# Reshaping a minibinder against RNA polymerase subunit sigma-24

The starting design was an 83-residue helical minibinder with no well-defined placement on its target, RNA polymerase subunit sigma-24 from Gammaproteobacteria.

Target sequence: MDDNTHRADQDRELVANVLAGQQGAFALLIEQHQKLVWHLVYRMVHNPDDCKELCQEVFLRVHKNLQSFRFESKLSTWIGRIAFNISSRHLQRKQLPLIAPGDDDICPTETIADDVDLAAAFADEDLLMKLHKALESLAPVPRTILTLYYLDELTISEVADILEKPEGTVKNSLFRARAILREKFAHYLEVTDAER

Starting binder: EDEDEDDLTDEEKLEKIVRKAEKEVAKYGPQNPMYYDLLIRARELLDKNPDDEDIKELYEKLKSFGKKDKDEPKRPFDIIRNL

The predicted pose of the binder on its target:
């Protein structure tokens, strides 16, 4: 039995146990999915207290709507869609943009940290921290698409399902997010070339 | 900024960050975006106190939480290499 069939059987059994009211079944569902939900919600909202409340709301919504799940996707992708929708609604109520509103909407300044970071720039973790800071400069939806694809290693199809958008839209968002990150790392790439 | 964390010293702020990061990585793994936010905040404290050996030691402990994931070395770098 391959992994996809085994996963589908596990999803069906877990859902059936939750719907039957089996004690501990919903806690198991939470335990299996809380990492993805936390990663997605935090990448969208970026406020720890709000994120804790939103994650609770996600699982309450999962419980309320689980009987409507049709197994047309992985359970995790369906839960991810709920998490995305709840996070998006939260940002809209706070009047925070989900995507960049225009060509001037680079909220973080492009002011380059100067050469004072030379000692820190030699460590791999410094580059990782710069990457994560740059990810924070993206609008929430492009940031979430890029991180789901590269860090959580979801397929384009799975990301598109979570966002309820066409795959072409996801691909275009990845292209634009990468272009923004490329600009932020241009200084680093130029310093590396000069050392050669 | 002091007002966000009560009236803590920079060392006490970093100790709090280390405890929070340990809990977060244990629960959600080292690819946890909050862990990276805590690393960034901790780096700012280190940069303010470049000669403080206690802060250096706490920062090294914080970094060690990320080195237990065998998948960690390549996935964030895949973003950079595909730019």
């Amino acid at each position: 039995m391959d992994d996809n069939t085994h996963r589908a059987d596990q999803d069906r059994e877990l859902v059936a146990n939750v719907l039957a009211g089996q004690q501990g079944a919903f806690a198991l569902l939470i335990e299996q999915h809380q990492k993805l939900v936390w990663h997605l919600v935090y990448r969208m909202v970026h406020n720890p207290d709000d994120c804790k409340e939103l994650c609770q709301e996600v699982f309450l919504r999962v419980h309320k709507n689980l009987q409507s799940f049709r197994f047309e996707s992985k359970l995790s992708t369906w839960i991810g869609r709920i998490a995305f929708n709840i996070s998006s609604r939260h940002l809209q109520r706070k009047q925070l943009p989900l995507i960049a509103p225009g060509d001037d909407d680079i909220c973080p300044t492009e002011t380059i940290a100067d050469d004072v970071d030379l000692a820190a720039a030699f460590a791999d973790e410094d580059l990782l921290m710069k990457l994560h800071k740059a990810l924070e400069s993206l609008a929430p939806v492009p940031r979430t698409i890029l991180t789901l694809y590269y860090l959580d290693e979801l397929t384009i199809s799975e990301v598109a399902d979570i966002l309820e958008k066409p795959e072409g839209t996801v691909k275009n968002s990845l292209f634009r997010a990468r272009a923004i990150l490329r600009e932020k790392f241009a200084h680093y790439l130029e310093v590396t070339d000069a050392e050669r | 900024e002091d007002e966000d964390e009560d009236d803590l010293t920079d060392e006490e702020k970093l100790e709090k960050i280390v405890r929070k990061a340990e809990k977060e990585v244990a629960k959600y793994g080292p690819q946890n975006p909050m862990y990276y936010d805590l690393l960034i905040r901790a780096r700012e404290l280190l940069d303010k106190n470049p000669d403080d050996e206690d802060i250096k030691e706490l920062y090294e402990k914080l970094k060690s939480f990320g080195k237990k994931d065998k998948d960690e070395p390549k996935r964030p770098f895949d973003i950079i290499r595909n730019l």

All structures and binding changes here were computed predictions, and none was measured. Each step introduced mutations into the running best, the most favorable design up to that point. Mutations always refer to the binder.

## Step 1: Q31N and M34Y

The predicted outcome of Q31N and M34Y for engagement of the target was an improvement, and both were carried forward. The binder now settled into a defined position. Its loop residue N31 hydrogen-bonded to the backbone of target L151, while Y34, in helix 2, lay against target W38, Y42 and P48. A tyrosine ring plausibly suited that aromatic patch better than flexible methionine, although either mutation could have contributed.

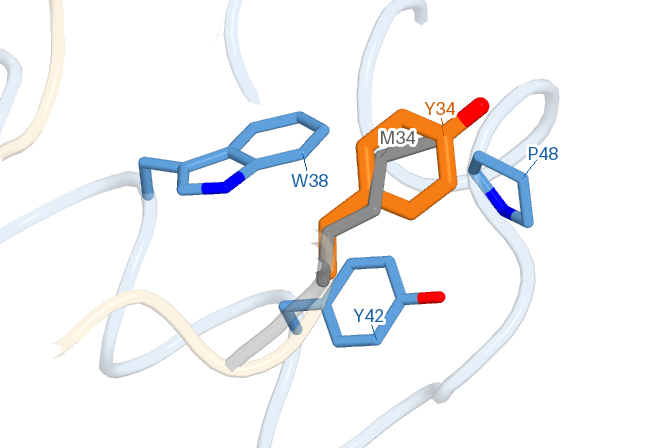
M34Y beside target W38, Y42 and P48, with the old side chain gray, the new one orange and target residues blue. Each close-up shows one of several predicted models, with close polar atoms joined by dashes; a bond that most other predictions lack is treated as absent in the text.

## Step 2: Y36L and I79L

Y36L with I79L was predicted to be strongly unfavorable, and the pair was dropped. Binder Y36, in helix 2, had rested on target H132, and I79, in helix 4, on target L131, Y150 and L151. The variant could no longer be placed reliably. Losing the ring against the histidine was one possible cause.

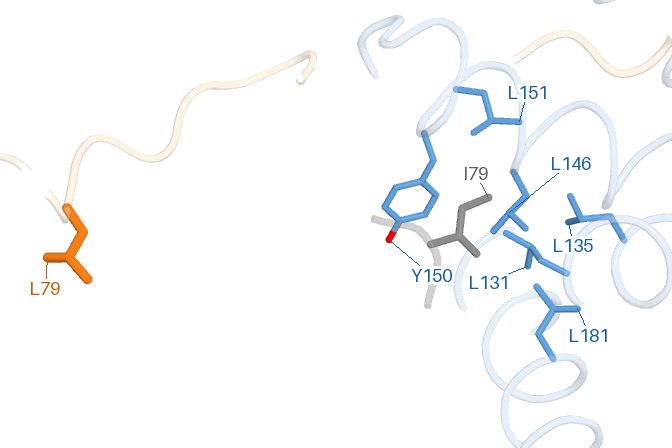
I79L laid onto the earlier design's pose, near target L131, Y150 and L151.

## Step 3: K27N and I80V

The computed effect of K27N and I80V on binding was unfavorable, so neither was kept. In helix 1, the shorter N27 only grazed target Q34, which lysine had leaned on. In helix 4, V80 kept target F185 but lost isoleucine's contacts with L127 and L131. Reduced reach at either position might have explained the loss.

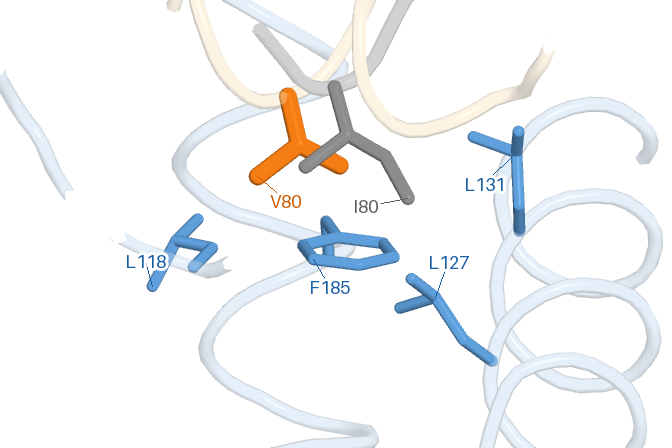
I80V among target L127, L131 and F185.

## Step 4: Y59F and P76A

Relative to the running best, Y59F and P76A left the predicted interaction about as strong, and they were not adopted. Removing the hydroxyl from binder Y59, in helix 3, removed a hydrogen bond to target E125. In helix 4, A76 kept proline's contact with target L128 but not L151. Neither lost contact appeared essential.

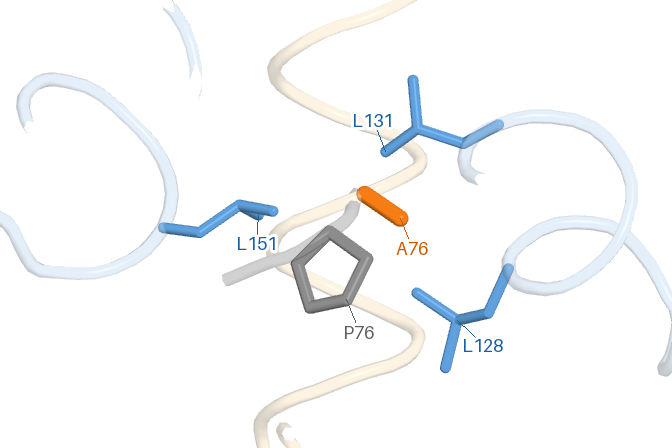
P76A near target L128, L131 and L151.

## Step 5: R43K and L83F

R43K and L83F brought essentially no change in predicted engagement, and the running best stood. In helix 2, binder K43 still touched target M129 but lacked arginine's salt bridges to E125 and D126. At the binder's end, F83 kept leucine's contacts and also reached target L131, L146 and Y150. A nonpolar gain may have offset an electrostatic loss, or neither mattered much.

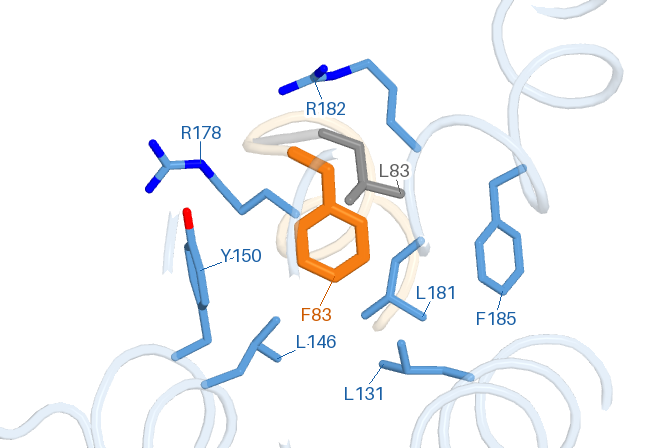
L83F among target L131, L146, Y150, R178, L181 and R182.

## Step 6: Y34M and F77Y

Y34M with F77Y was unfavorable for modelled binding and was discarded. Binder Y34 had covered target W38, Y42 and P48, and F77, in helix 4, had touched target D124, L127 and L128. The variant's position became uncertain. As in the starting design, methionine at 34 coincided with a poorly placed binder, though the added hydroxyl at 77 could also have mattered.

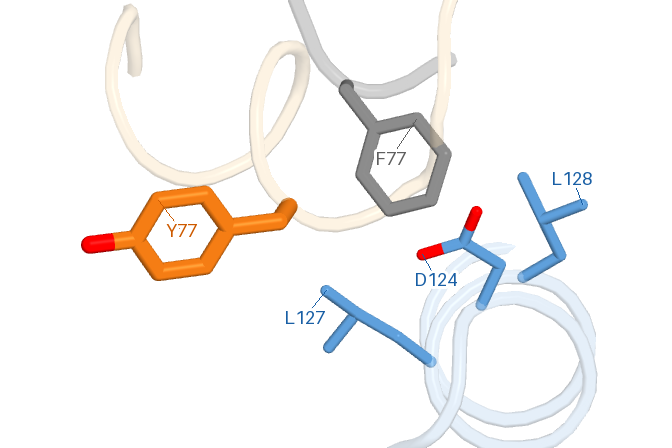
F77Y laid onto the earlier design's pose, near target D124, L127 and L128.

## Step 7: L14M, Y36L and I79L

The predicted effect of L14M, Y36L and I79L was strongly unfavorable, and all were dropped. Binder L14, in helix 1, had made no consistent target contact, so this largely repeated step 2. Again the binder had no dependable placement, and methionine at 14 offered no rescue.

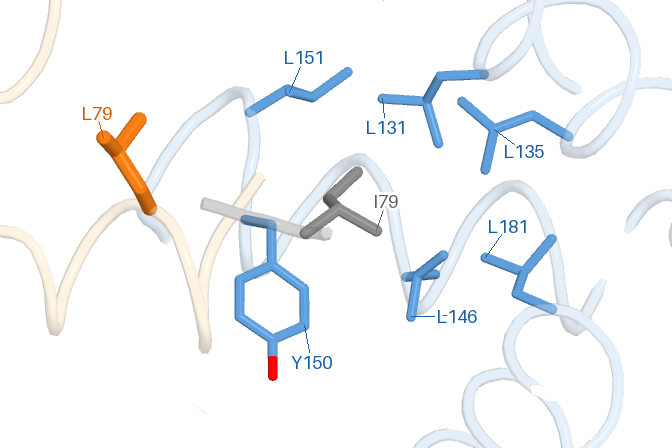
I79L laid onto the earlier design's pose, beside target L131, Y150 and L151.

## Step 8: P76A, I79L and I80V

Relative to the running best, P76A, I79L and I80V made the predicted interaction stronger, and all were carried forward. In helix 4, A76 formed a backbone-to-backbone hydrogen bond with target Y150. L79 kept target L131 and Y150 while exchanging L151 for R178, and V80 kept L127 and L131 but left F185. Elsewhere, binder E24 gained a hydrogen bond to target W38.

Each mutation had already appeared in a variant that was not kept, so these neighbors may have fitted best together. The tolerance of L79 here also cast suspicion on Y36L in steps 2 and 7.

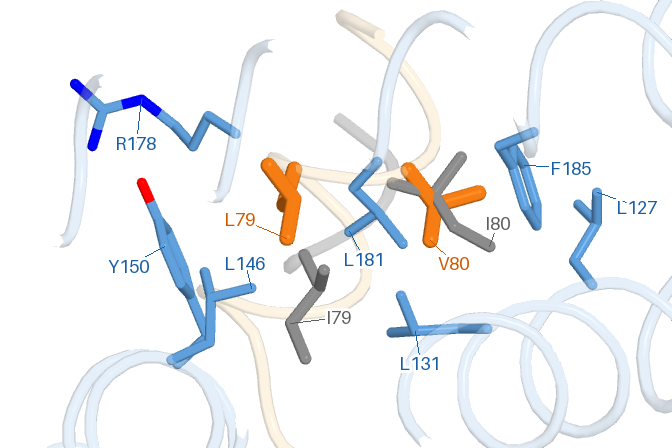
I79L and I80V against target L127, L131, Y150 and R178.

## Step 9: L39V, R75Y and L79W

The outcome of L39V, R75Y and L79W was a large predicted loss, and none was retained. In helix 2, V39 still met target M129. In helix 4, R75 had hydrogen-bonded to the backbone of target Y149 and L154, whereas Y75 engaged only E153. W79 touched more of the pocket around target L131 and Y150, but its bulk may have fitted poorly. A broader footprint was no guarantee of a better design.

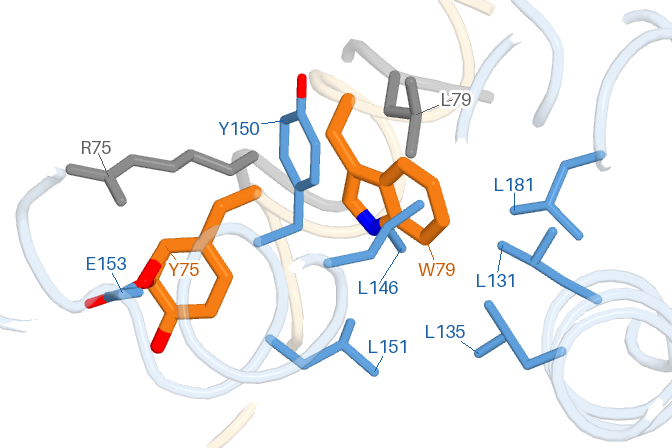
L79W and R75Y near target L131, L146, Y150, L151 and E153.

## Step 10: Y34W and E72Q

Y34W with E72Q was predicted to be unfavorable and was set aside. Binder W34 retained tyrosine's partners and added target K52, but binder E24 lost hold of neighboring target W38. In helix 4, Q72 gave up glutamate's marginal contact with target E153. The larger ring may have disturbed the local fit, though the contacts did not settle the cause.

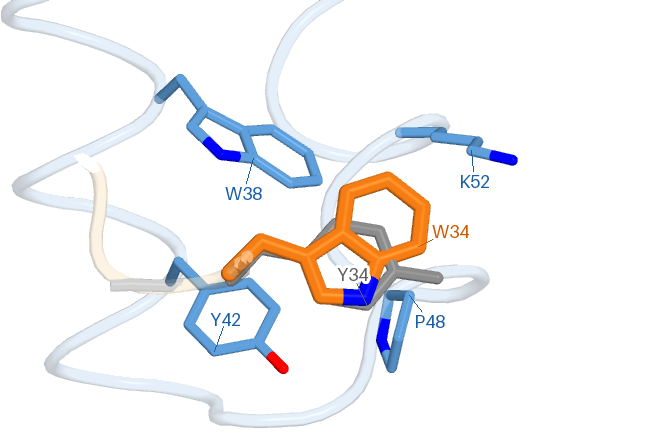
Y34W beside target W38, Y42, P48 and K52.

## Step 11: P30A and E72Y

The computed effect of P30A and E72Y was favorable for binding, and both joined the running best. Loop position 30 made no lasting target contact before or after. Where glutamate had merely brushed target E153, Y72 lay against target L128 and L151 and hydrogen-bonded to H132. Tyrosine probably suited this mixed surface by offering both a ring and a hydroxyl, although P30A could have helped indirectly.

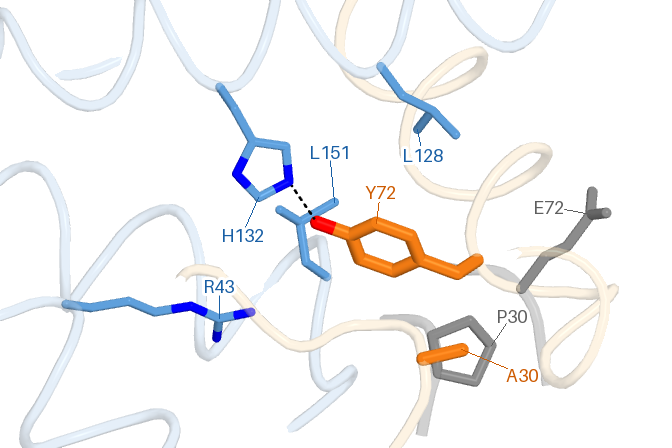
E72Y and P30A, with target R43, L128, H132 and L151.

## Step 12: Y34G, L39F and R75K

Relative to the running best, Y34G, L39F and R75K weakened the predicted interaction and were rejected. Glycine left the target's aromatic patch nearly bare, only skimming Y42. Binder F39 added target E125 to its M129 contact. K75 kept a positive charge but lost arginine's salt bridge to target E153 and hydrogen bond to the L151 backbone, suggesting that charge alone could not replace the guanidinium group.

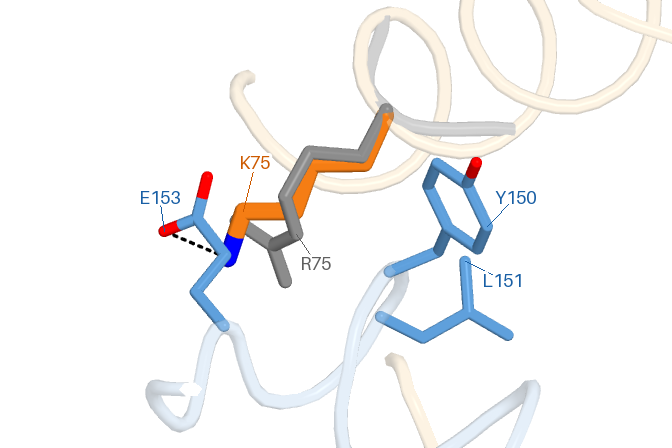
R75K near target Y150, L151 and E153.

## Step 13: N32D and F77E

The predicted outcome of N32D and F77E was an improvement, and both were carried forward. In the loop, D32 preserved asparagine's hydrogen bond to target W38, perhaps as a better acceptor. Binder E77 kept target L127, lost A119 and sat near the like-charged D124, which would normally be a penalty. The contacts did not explain this gain well.

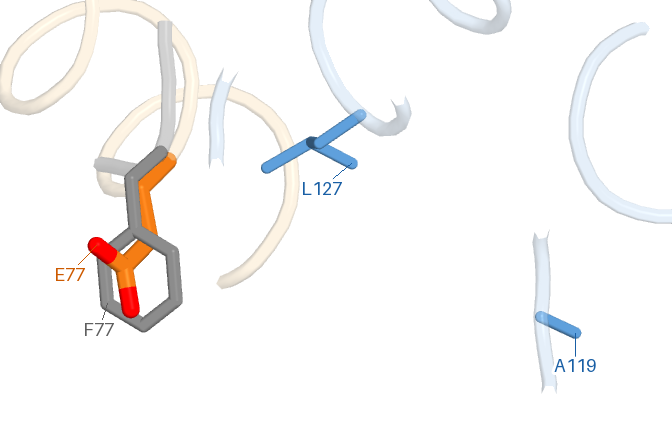
F77E beside target A119 and L127.

## Step 14: E24R, Y36S and Y72F

E24R, Y36S and Y72F together were strongly unfavorable for predicted binding and were dropped. The binder shifted on the target. In helix 1, R24 leaned on target W38, which glutamate had only grazed. S36 hydrogen-bonded to target H132 but lost L128. Lacking a hydroxyl, F72 lost the hydrogen bonds to target R43 and H132, and it also left L151. The tyrosines may have been holding the binder in register.

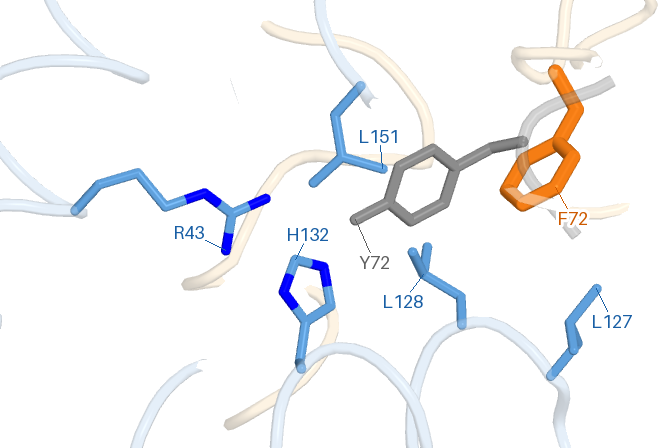
Y72F near target R43, L128, H132 and L151.

## Step 15: P33M, Y59F and R75W

The modelled effect of P33M, Y59F and R75W was strongly unfavorable, and none was kept. Again the binder moved. In helix 2, P33 had nestled against target H39, Y42 and R43; methionine left H39 and extended toward L135, E136 and R143. W75 traded arginine's polar bonds for contacts around target L131 and L135, while position 59 remained marginal. Either bulky replacement might have displaced the binder.

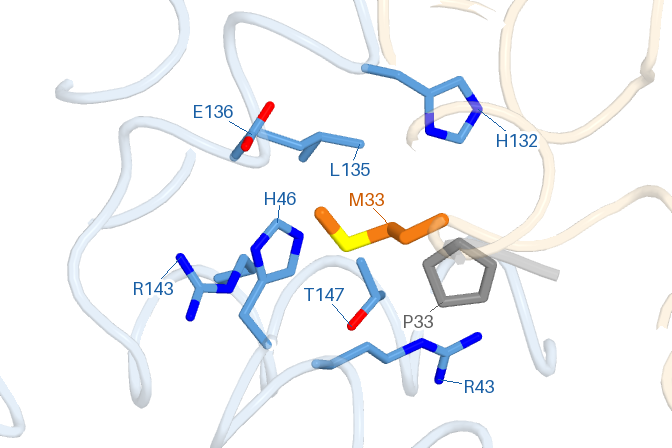
P33M near target R43, L135, E136 and R143.

## Step 16: D32L and L79T

Relative to the running best, D32L and L79T made the predicted interaction much weaker, so both were discarded. Binder L32 touched target W38 and H39, but its side chain could not hydrogen-bond. The smaller, polar T79 kept target Y150 and lost L131. Each residue seemed mismatched to its site, and their costs could not be separated.

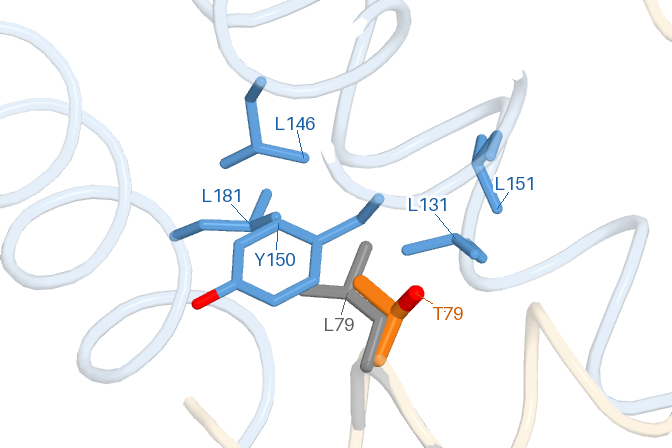
L79T near target L131, L146 and Y150.

## Step 17: E24R and D32E

E24R and D32E produced a large loss in predicted engagement and were not kept. Binder R24 again rested on target W38, and E32 preserved the hydrogen bond to it. However, binder K27 lost target Q34, Y28 lost its backbone hydrogen bond to target H39, and P33 lost target R43. The longer side chains may have pushed this region out of alignment.

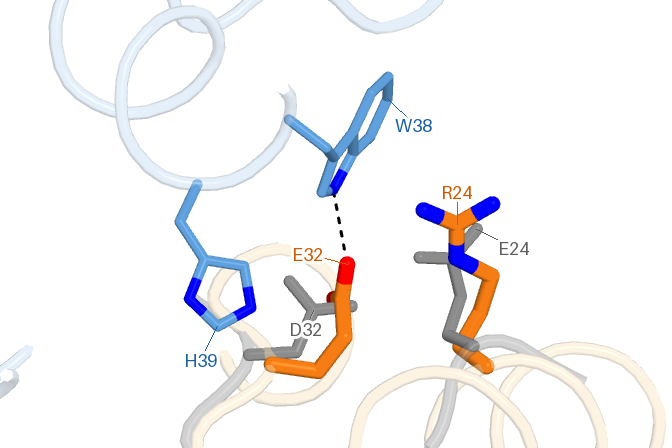
D32E and E24R beside target W38 and H39.

## Step 18: E24A, Y28K and P73N

E24A, Y28K and P73N were predicted to be strongly unfavorable and were dropped. Binder A24 no longer reached target W38. Also in helix 1, K28 kept W38 but lost tyrosine's contact with target Q34 and the backbone bond to H39. In helix 4, N73 still touched target L128. Binder Y34 also slipped off W38, suggesting that the Y28 ring had helped organize this patch.

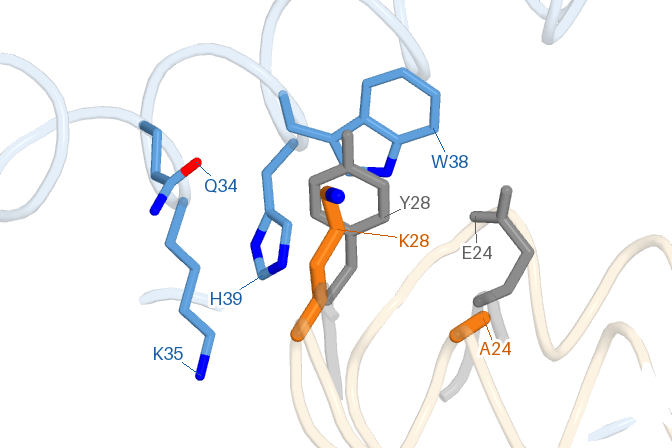
Y28K and E24A near target Q34, K35, W38 and H39.

## The final design

The overall best came from step 13 and carried P30A, Q31N, N32D, M34Y, E72Y, P76A, F77E, I79L and I80V. It had a confidently modelled interface and far better predicted binding than the start.

Final binder: EDEDEDDLTDEEKLEKIVRKAEKEVAKYGANDPYYYDLLIRARELLDKNPDDEDIKELYEKLKSFGKKDKDYPKRAEDLVRNL

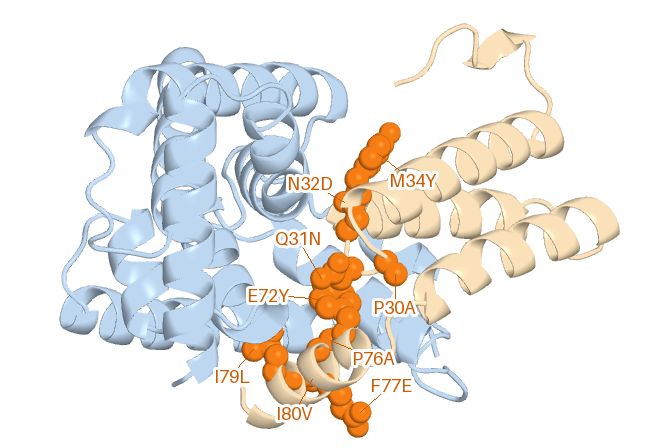
The final complex, with the target pale blue, the binder pale orange and side chains that differ from the start as orange spheres.

## What this target wants from a binder

Because mutations came in groups, preferences at single positions remained inferences. Around target W38, H39, Y42 and P48, the predictions favored tyrosines at binder positions 28 and 34, compact proline at 33 and a short hydrogen-bond acceptor, aspartate, at 32. Around target L128 and H132, they favored tyrosines at 36 and 72, with the Y72 hydroxyl bonding to target R43 and H132. Arginine at 75 suited target E153 and the L151 backbone.

Along the nonpolar surface formed by target L127, L131, Y150 and F185, the predictions favored modest aliphatic side chains at binder positions 79, 80 and 83, although phenylalanine appeared tolerable at 83. Positions 43, 59 and 77 seemed more forgiving.

The predictions argued against removing the rings at 28, 34 and 36, the hydroxyl at 72 or the arginine at 75. They also disfavored variants with longer side chains at 32 or 33, arginine at 24, tryptophan at 34 or 79, or threonine at 79.